# Substitutions in a nanobody against a ParE-like toxin domain

The target was a ParE-like toxin domain-containing protein, and the sequence used may represent a single domain of it.

Target sequence: MTLSGNRIPLRIYIGATQILNRYRRGAVRPRRTYQHGYLSLRITHRWRLLSKDGGQHWEAMSHQRYNKELGV

The site comprised the target's N-terminal strand, the loop after it and one face of the adjoining helix. The binder was a 124-residue nanobody (VHH), numbered sequentially along its chain rather than by an antibody scheme.

Starting design: QVQLQESGGGLVQPGSSLRLSCAASGFDFEFFNMHWVRQAPGKGPEWVSSISPSGGKTNYATSVKGRFSISRDNPSKTLYLQMNSLRPEDSAVYYCAASPNFSGSYTSGTFLYRGQGTQVTVSS

Co-folded model of the target and the binder:
């Protein structure tokens, strides 16, 4: 399982790693996105994790970019 | 309590080999790029090598390419540097460091965490 980020704050990257560790342990469940069935996890109100491959690779992104990824 | 603890340094003759280790704790090691940086007395820090979170990509400074090998073991949260054919100019304190996996910034150096270092001295 891998994580990347583009143009995100360092604190958000650290938070993302903690959430992915909890996900891997089964302590948190991802949501499936409505249109594409991707996996999604919330970092904060403004920051999201998205996996397009069933949880193998995750990308941390702004909520704004997340909505754009899902609208296409 | 993030900790990076280097070990394996020592005093050796030219042409010898050493293996450095760096034990990580207090952060999710497997999600970070890892690096070796060295600093000789009276000089600035010099980047030596980097490795991607999965271990699939490695890069080396020209001065060490072909002699040094970086590796990692994510289950044990440990970073390694195998140093072969050591030269006197390799003498330095060696530090391990971590950085986030930002796209396009694998080698550009905002190090989030750095260890205390281990001394390597190569002398006849």

All structures and effects on binding were computed, not measured.

In the starting model, the binder's CDR1 loop lay along the helix. Its Asp28 hydrogen-bonded to target Thr17 and Asn21, Glu30 formed a salt bridge with target Arg24, Phe31 nestled among target Met1, Leu3, Thr17 and Leu20, and Phe32 rested on target Tyr13. In the binder's CDR3, Pro100, Phe102 and Leu112 together covered target Ile8, Leu10, Tyr13 and Ile14, while Asn101 and Ser103 hydrogen-bonded to the target's backbone.

## Step 1: p.Phe102Ile

The binder substitution p.Phe102Ile increased predicted affinity over the starting design. Isoleucine kept the contacts with target Ile8 and Tyr13 but gave up Leu10. Nearby, binder Ser103 gained hydrogen bonds to target Asn6 and the Arg7 backbone, and binder Tyr106 met Arg7. The smaller side chain may have let CDR3 settle closer to the target loop. It was carried forward.

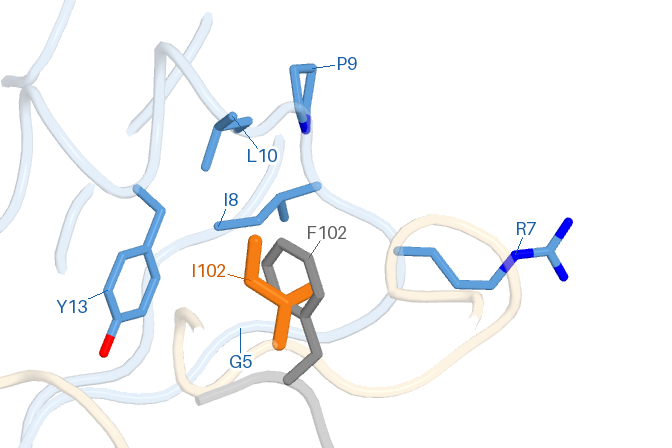
The p.Phe102Ile substitution, with the old side chain in gray, the new one in orange and target residues, including Ile8, Leu10 and Tyr13, in blue. Each close-up shows one of several predicted models, with close polar atoms joined by dashes; some don't hold up in repeat predictions, and the text doesn't count them.

## Step 2: p.Asp28Arg and p.Leu112Val

With p.Asp28Arg and p.Leu112Val, computed binding fell far below that of the best design so far. No reliable pose emerged. Arginine may have been repelled by target Arg24, and the shorter valine may have lost leucine's contact with target Leu10, but these effects could not be separated.

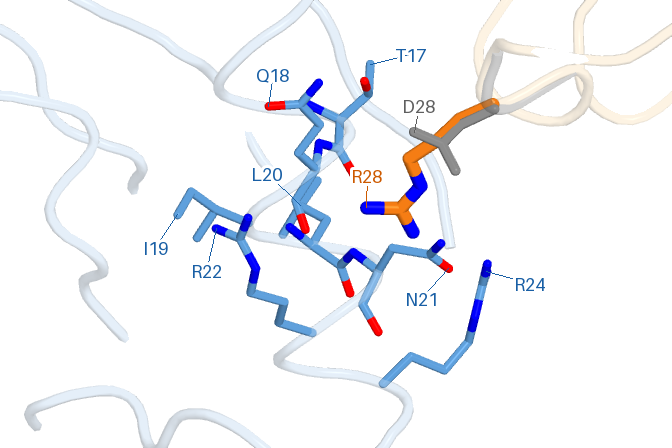
The p.Asp28Arg substitution, overlaid on the earlier pose near target Thr17, Asn21 and Arg24.

## Step 3: p.Asn101Pro and p.Ser103Pro

Introducing p.Asn101Pro and p.Ser103Pro sharply decreased predicted affinity. These positions lost their hydrogen bonds to target Leu3, Gly5, Asn6 and Tyr13, although the backbone bond to Arg7 survived. Proline has neither a backbone NH nor a polar side chain, which probably made it a poor partner for this stretch.

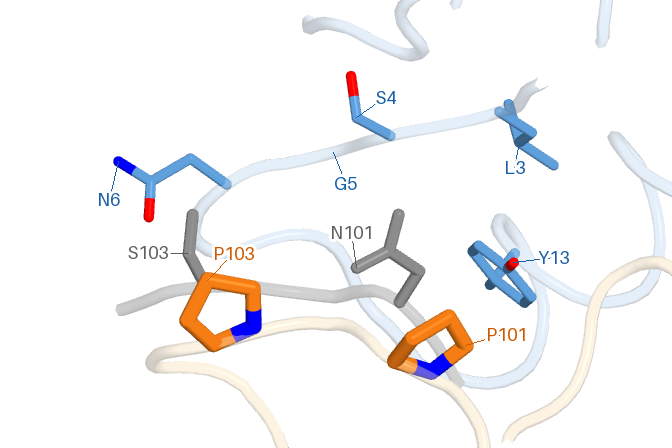
The p.Asn101Pro and p.Ser103Pro substitutions beside target Leu3, Gly5, Asn6 and Tyr13.

## Step 4: p.Ser103Lys and p.Ser105Tyr

Computed binding went up with p.Ser103Lys and p.Ser105Tyr. Binder Lys103 kept the backbone pairing with target Gly5 and Arg7, and lay against Asn6 in place of serine's side-chain hydrogen bonds. Binder Tyr105 only grazed target Leu10, as serine had grazed Arg7, and binder Tyr106 lost contact with target Arg7 and Ile8. Lysine's long aliphatic stem may have helped, but neither substitution was tested alone. Both were kept.

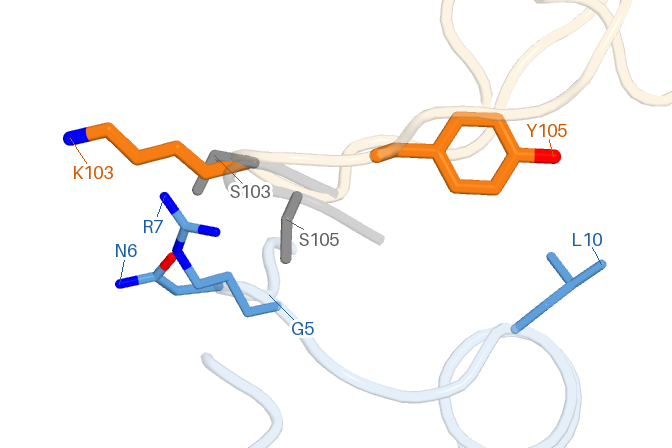
The p.Ser103Lys and p.Ser105Tyr substitutions with target Gly5, Asn6, Arg7 and Leu10.

## Step 5: p.Ile102Phe

The reversion p.Ile102Phe caused a large decrease in predicted affinity. The ring touched target Gly5 as well as Ile8 and Tyr13, while binder Phe31 lost target Met1. These modest changes hardly explained the size of the drop, but the direction agreed with step 1.

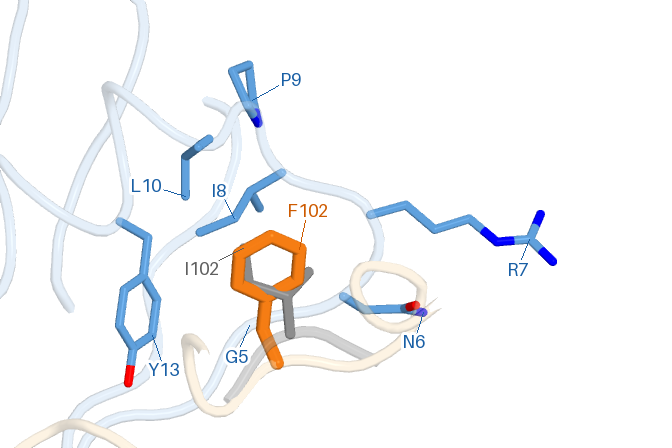
The p.Ile102Phe substitution among target Gly5, Ile8 and Tyr13.

## Step 6: p.Phe31His

After p.Phe31His, computed binding went down steeply, and the binder could not be placed with confidence. Phenylalanine had occupied a largely nonpolar patch formed by target Met1, Leu3, Thr17 and Leu20. The smaller, more polar histidine ring was presumably less suited to burial there.

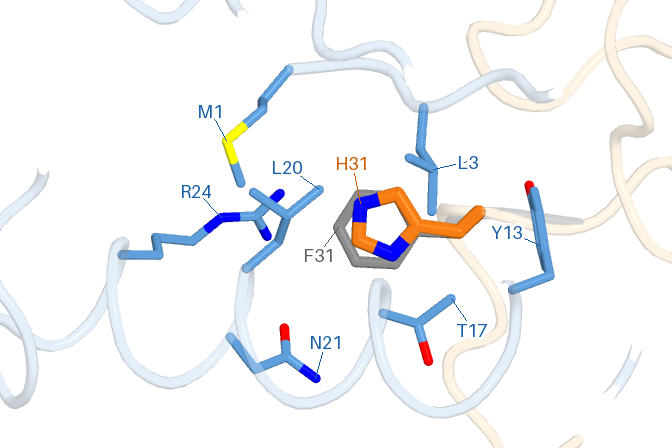
The p.Phe31His substitution, superimposed on the earlier pose beside target Met1, Leu3, Thr17 and Leu20.

## Step 7: p.Asn101Pro and p.Gly104Ile

Pairing p.Asn101Pro with p.Gly104Ile greatly decreased predicted affinity. Proline again removed the hydrogen bonds of binder Asn101. Isoleucine reached target Ile8, Leu10 and Tyr13, where glycine had made no lasting contact, but the pose shifted: binder Ile102 lost target Ile8 and Tyr13, and binder Lys103 lost its bond to target Gly5. The new packing seemed to displace existing packing.

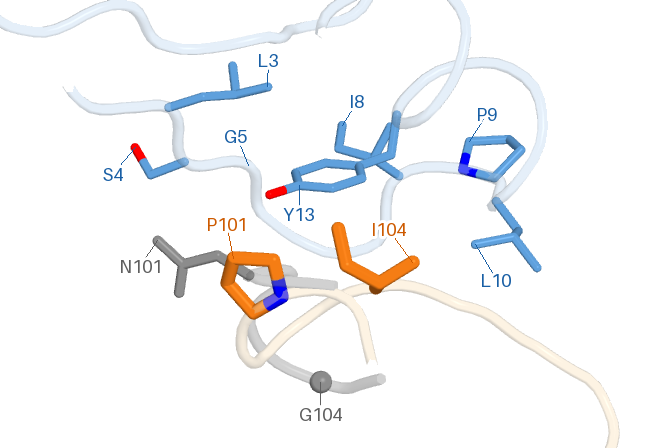
The p.Asn101Pro and p.Gly104Ile substitutions near target Gly5, Ile8, Leu10 and Tyr13.

## Step 8: p.Asn101Ile and p.Lys103Ser

Predicted affinity decreased with p.Asn101Ile and p.Lys103Ser. Isoleucine preserved asparagine's packing and main-chain bonds, but its side chain could not hydrogen-bond to the backbone of target Leu3. Serine exchanged lysine's packing against target Asn6 for a hydrogen bond. Either change could have contributed.

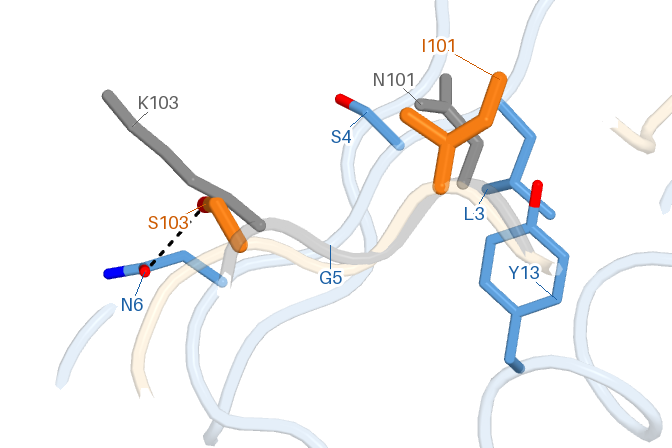
The p.Asn101Ile and p.Lys103Ser substitutions alongside target Leu3, Gly5 and Asn6.

## Step 9: p.Pro100Val and p.Ile102Phe

Together, p.Pro100Val and p.Ile102Phe sent computed binding down sharply. Valine kept target Tyr13 but lost Leu10, phenylalanine again reached target Gly5, and binder Asn101 lost its hydrogen bonds. Proline's rigid ring may have been positioning its neighbor, although phenylalanine alone had already been costly in step 5.

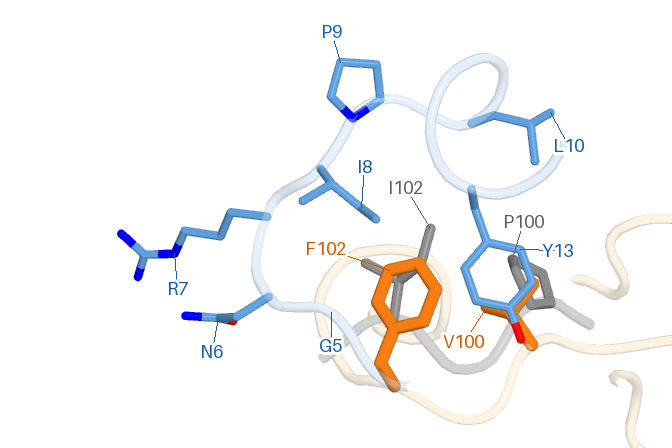
The p.Pro100Val and p.Ile102Phe substitutions facing target Gly5, Ile8, Leu10 and Tyr13.

## Step 10: p.Asp28Leu and p.Phe31Leu

A large decrease in predicted affinity followed p.Asp28Leu and p.Phe31Leu. In a shifted pose, binder Leu28 traded aspartate's hydrogen bonds for contact with target Leu20, Asn21 and Arg24, while binder Leu31 held the target's N-terminus but left Thr17 and Leu20. Binder Asn101 lost its bonds to target Leu3 and Gly5, and binder Lys77 approached the similarly charged target Arg24. Leucine at position 31 may have been too small to bridge strand and helix.

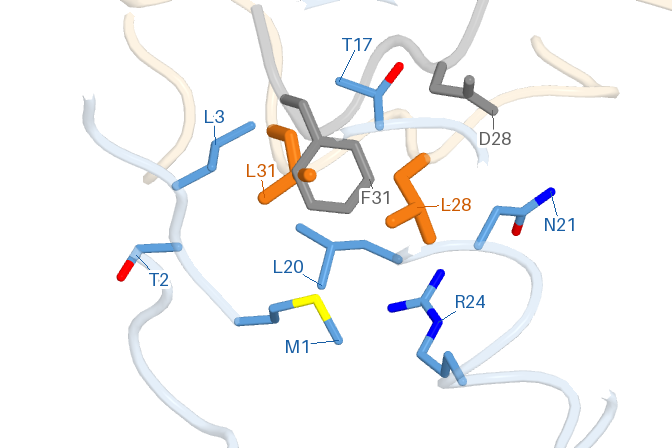
The p.Asp28Leu and p.Phe31Leu substitutions with target Met1, Leu3, Leu20, Asn21 and Arg24.

## Step 11: p.Asn101Trp and p.Tyr113Leu

The combination of p.Asn101Trp and p.Tyr113Leu lowered computed binding greatly. The binder adopted a different pose, with tryptophan against target Met1, Leu20, Asn21 and Arg24 and hydrogen-bonded to the Thr17 backbone. Binder position 113 stayed peripheral, brushing target Leu10 instead of Ile14. The indole was probably too bulky for the space asparagine had occupied.

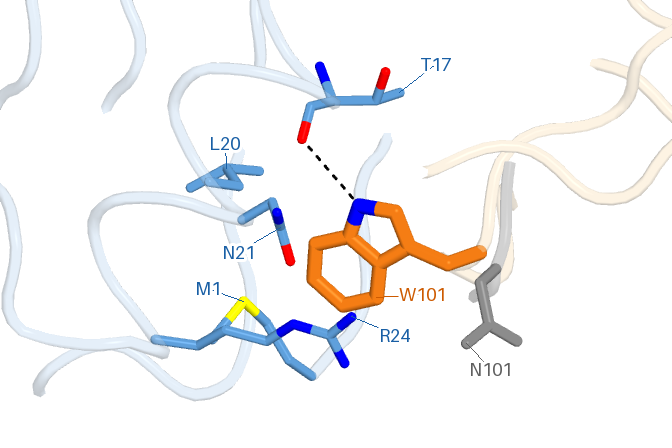
The p.Asn101Trp substitution near target Met1, Thr17, Leu20 and Arg24, with the old binder overlaid on the new pose.

## Step 12: p.Asn101Val and p.Ile102Val

Predicted affinity decreased steeply with p.Asn101Val and p.Ile102Val. Binder Val101 retained only its backbone bond to target Tyr13, whereas binder Val102 still met target Ile8 and Tyr13 and added Gly5. Binder Lys103 lost its hold on target Gly5 and Asn6, suggesting that the pairing along the target loop had loosened.

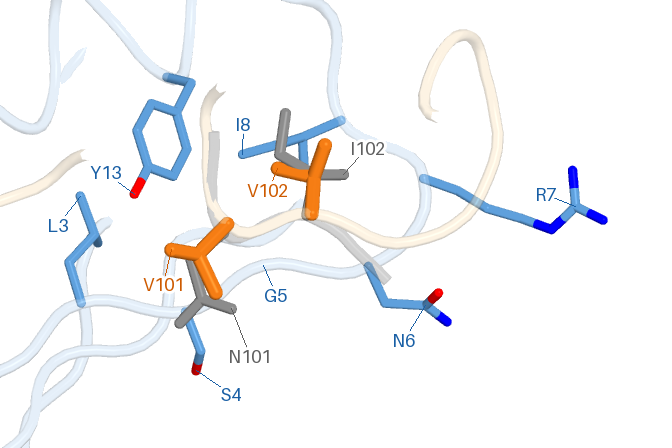
The p.Asn101Val and p.Ile102Val substitutions beside target Leu3, Gly5, Ile8 and Tyr13.

## Step 13: p.Pro100Val and p.Lys103Asn

With p.Pro100Val and p.Lys103Asn, computed binding went down. Valine lost target Leu10, and the new asparagine hydrogen-bonded to target Asn6 and Arg7 but no longer paired with Gly5. Binder Ile102 gained contacts, yet binder Asn101 lost its bonds to target Leu3 and Gly5. This echoed step 9 and was consistent with proline shaping CDR3.

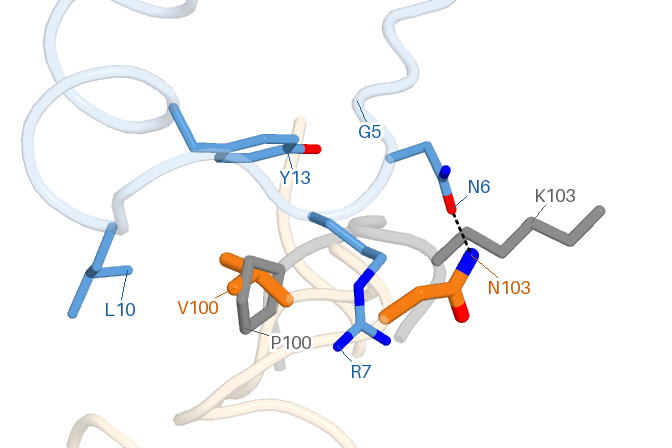
The p.Pro100Val and p.Lys103Asn substitutions near target Gly5, Asn6, Arg7 and Leu10.

## Step 14: p.Asp28Arg and p.Tyr113Gln

The variant carrying p.Asp28Arg and p.Tyr113Gln showed a large decrease in predicted affinity. It yielded no dependable pose. Because binder Tyr113 had only skimmed target Ile14, the likelier cause was the arginine shared with step 2, which put bulk and positive charge where aspartate had met target Thr17 and Asn21.

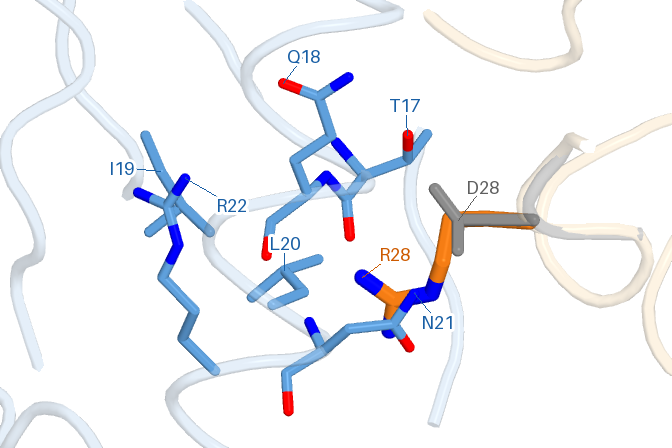
The p.Asp28Arg substitution, placed on the earlier pose beside target Thr17, Asn21 and Arg22.

## Step 15: p.Asp28Thr and p.Asn101Ala

Computed binding dropped far below that of the best design so far with p.Asp28Thr and p.Asn101Ala. Threonine made only glancing contact with target Thr17, Asn21 and Arg24, as did alanine with target Gly5 and Tyr13. Binder Phe32 also left target Tyr13. Both binder loops had apparently given up hydrogen bonds with little in return.

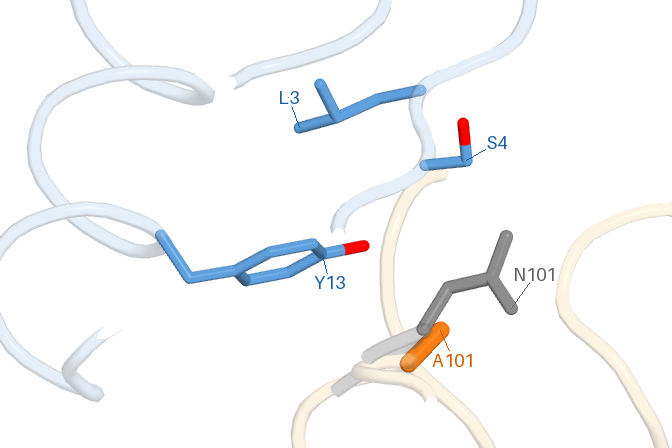
The p.Asn101Ala substitution with target Leu3, Ser4 and Tyr13.

## Step 16: p.Asp28Val and p.Tyr106His

Introducing p.Asp28Val and p.Tyr106His increased predicted affinity. Valine sat against target Thr17 and Asn21 without aspartate's hydrogen bonds. Binder Phe31 extended to target Thr2 and Arg24, and binder Phe32 to target Thr17. Neither tyrosine nor histidine at binder position 106 engaged the target consistently, so closer CDR1 packing was the more plausible explanation, though it was not isolated. Both substitutions were carried forward.

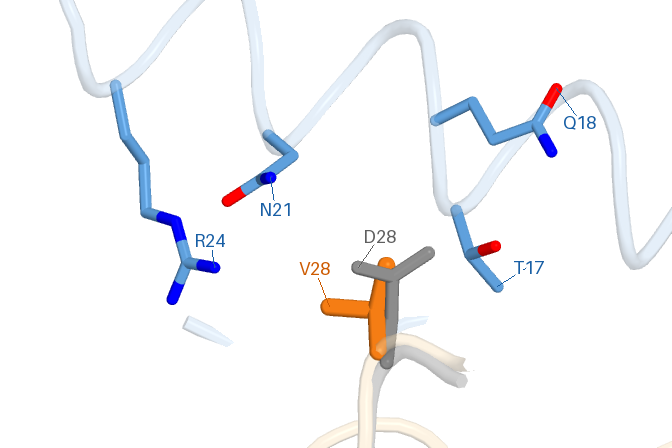
The p.Asp28Val substitution facing target Thr17, Gln18, Asn21 and Arg24.

## Step 17: p.Phe31Asp and p.Asn101Thr

The pair p.Phe31Asp and p.Asn101Thr drove computed binding sharply down, leaving no trustworthy pose. Aspartate would have put a charge on the nonpolar patch around target Leu3 and Leu20, and threonine may have been too short to reproduce asparagine's bond to the Leu3 backbone.

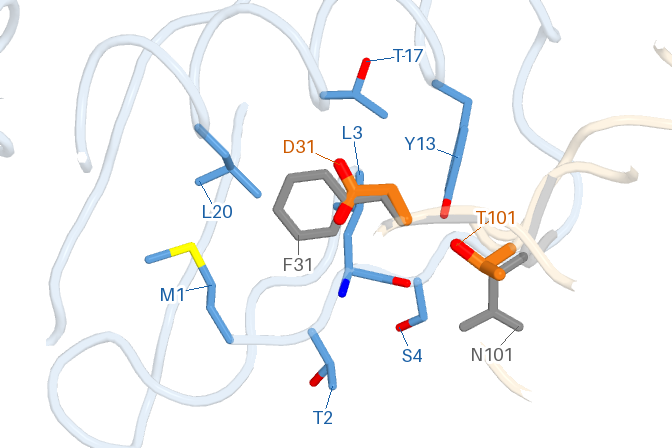
The p.Phe31Asp and p.Asn101Thr substitutions, overlaid on the earlier pose with target Leu3, Tyr13 and Leu20.

## Step 18: p.Asn101Ala and p.Thr110Ser

Predicted affinity decreased after p.Asn101Ala and p.Thr110Ser. Alanine lost asparagine's hydrogen bonds and scarcely reached target Gly5 and Tyr13. Binder Phe31 also lost target Arg24, and binder Phe32 lost target Tyr13 and Thr17. Binder position 110 had no persistent target contact before or after, so alanine was probably responsible.

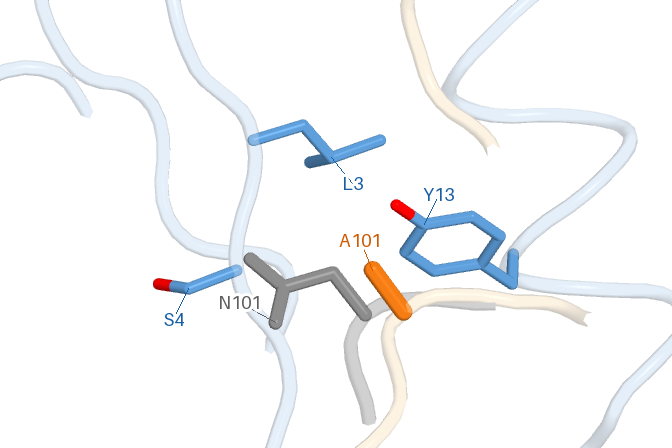
The p.Asn101Ala substitution beside target Leu3, Ser4 and Tyr13.

## The final design

The best design overall came from step 16 and carried p.Asp28Val, p.Phe102Ile, p.Ser103Lys, p.Ser105Tyr and p.Tyr106His. Its predicted affinity was far higher than that of the starting design, and its interface was modelled with confidence.

Final sequence: QVQLQESGGGLVQPGSSLRLSCAASGFVFEFFNMHWVRQAPGKGPEWVSSISPSGGKTNYATSVKGRFSISRDNPSKTLYLQMNSLRPEDSAVYYCAASPNIKGYHTSGTFLYRGQGTQVTVSS

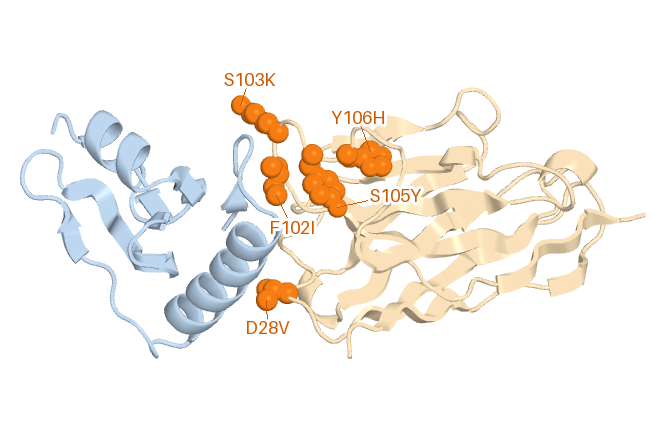
The final complex, with the target in pale blue, the binder in pale orange and side chains that differ from the start as orange spheres.

## What this target wants from a binder

In the binder's CDR1, the predictions favored phenylalanine at position 31, bridging the target's strand and helix, and a compact nonpolar valine at 28 against target Thr17 and Asn21. Binder Glu30 and Phe32 engaged target Arg24 and Tyr13, respectively, but were never varied.

In CDR3, they favored proline at 100 over target Leu10 and Tyr13, asparagine at 101 to hydrogen-bond to the target backbone, and isoleucine rather than phenylalanine at 102. The preferred lysine at 103 maintained the backbone pairing with target Gly5 and Arg7.

The predictions disfavored polar or charged residues at binder position 31, arginine at 28, and every variant that replaced binder Pro100 or Asn101, although most of this evidence came from paired substitutions. Added hydrophobic contact did not rescue computed binding when CDR3 lost its hydrogen bonds to the target's strand and loop.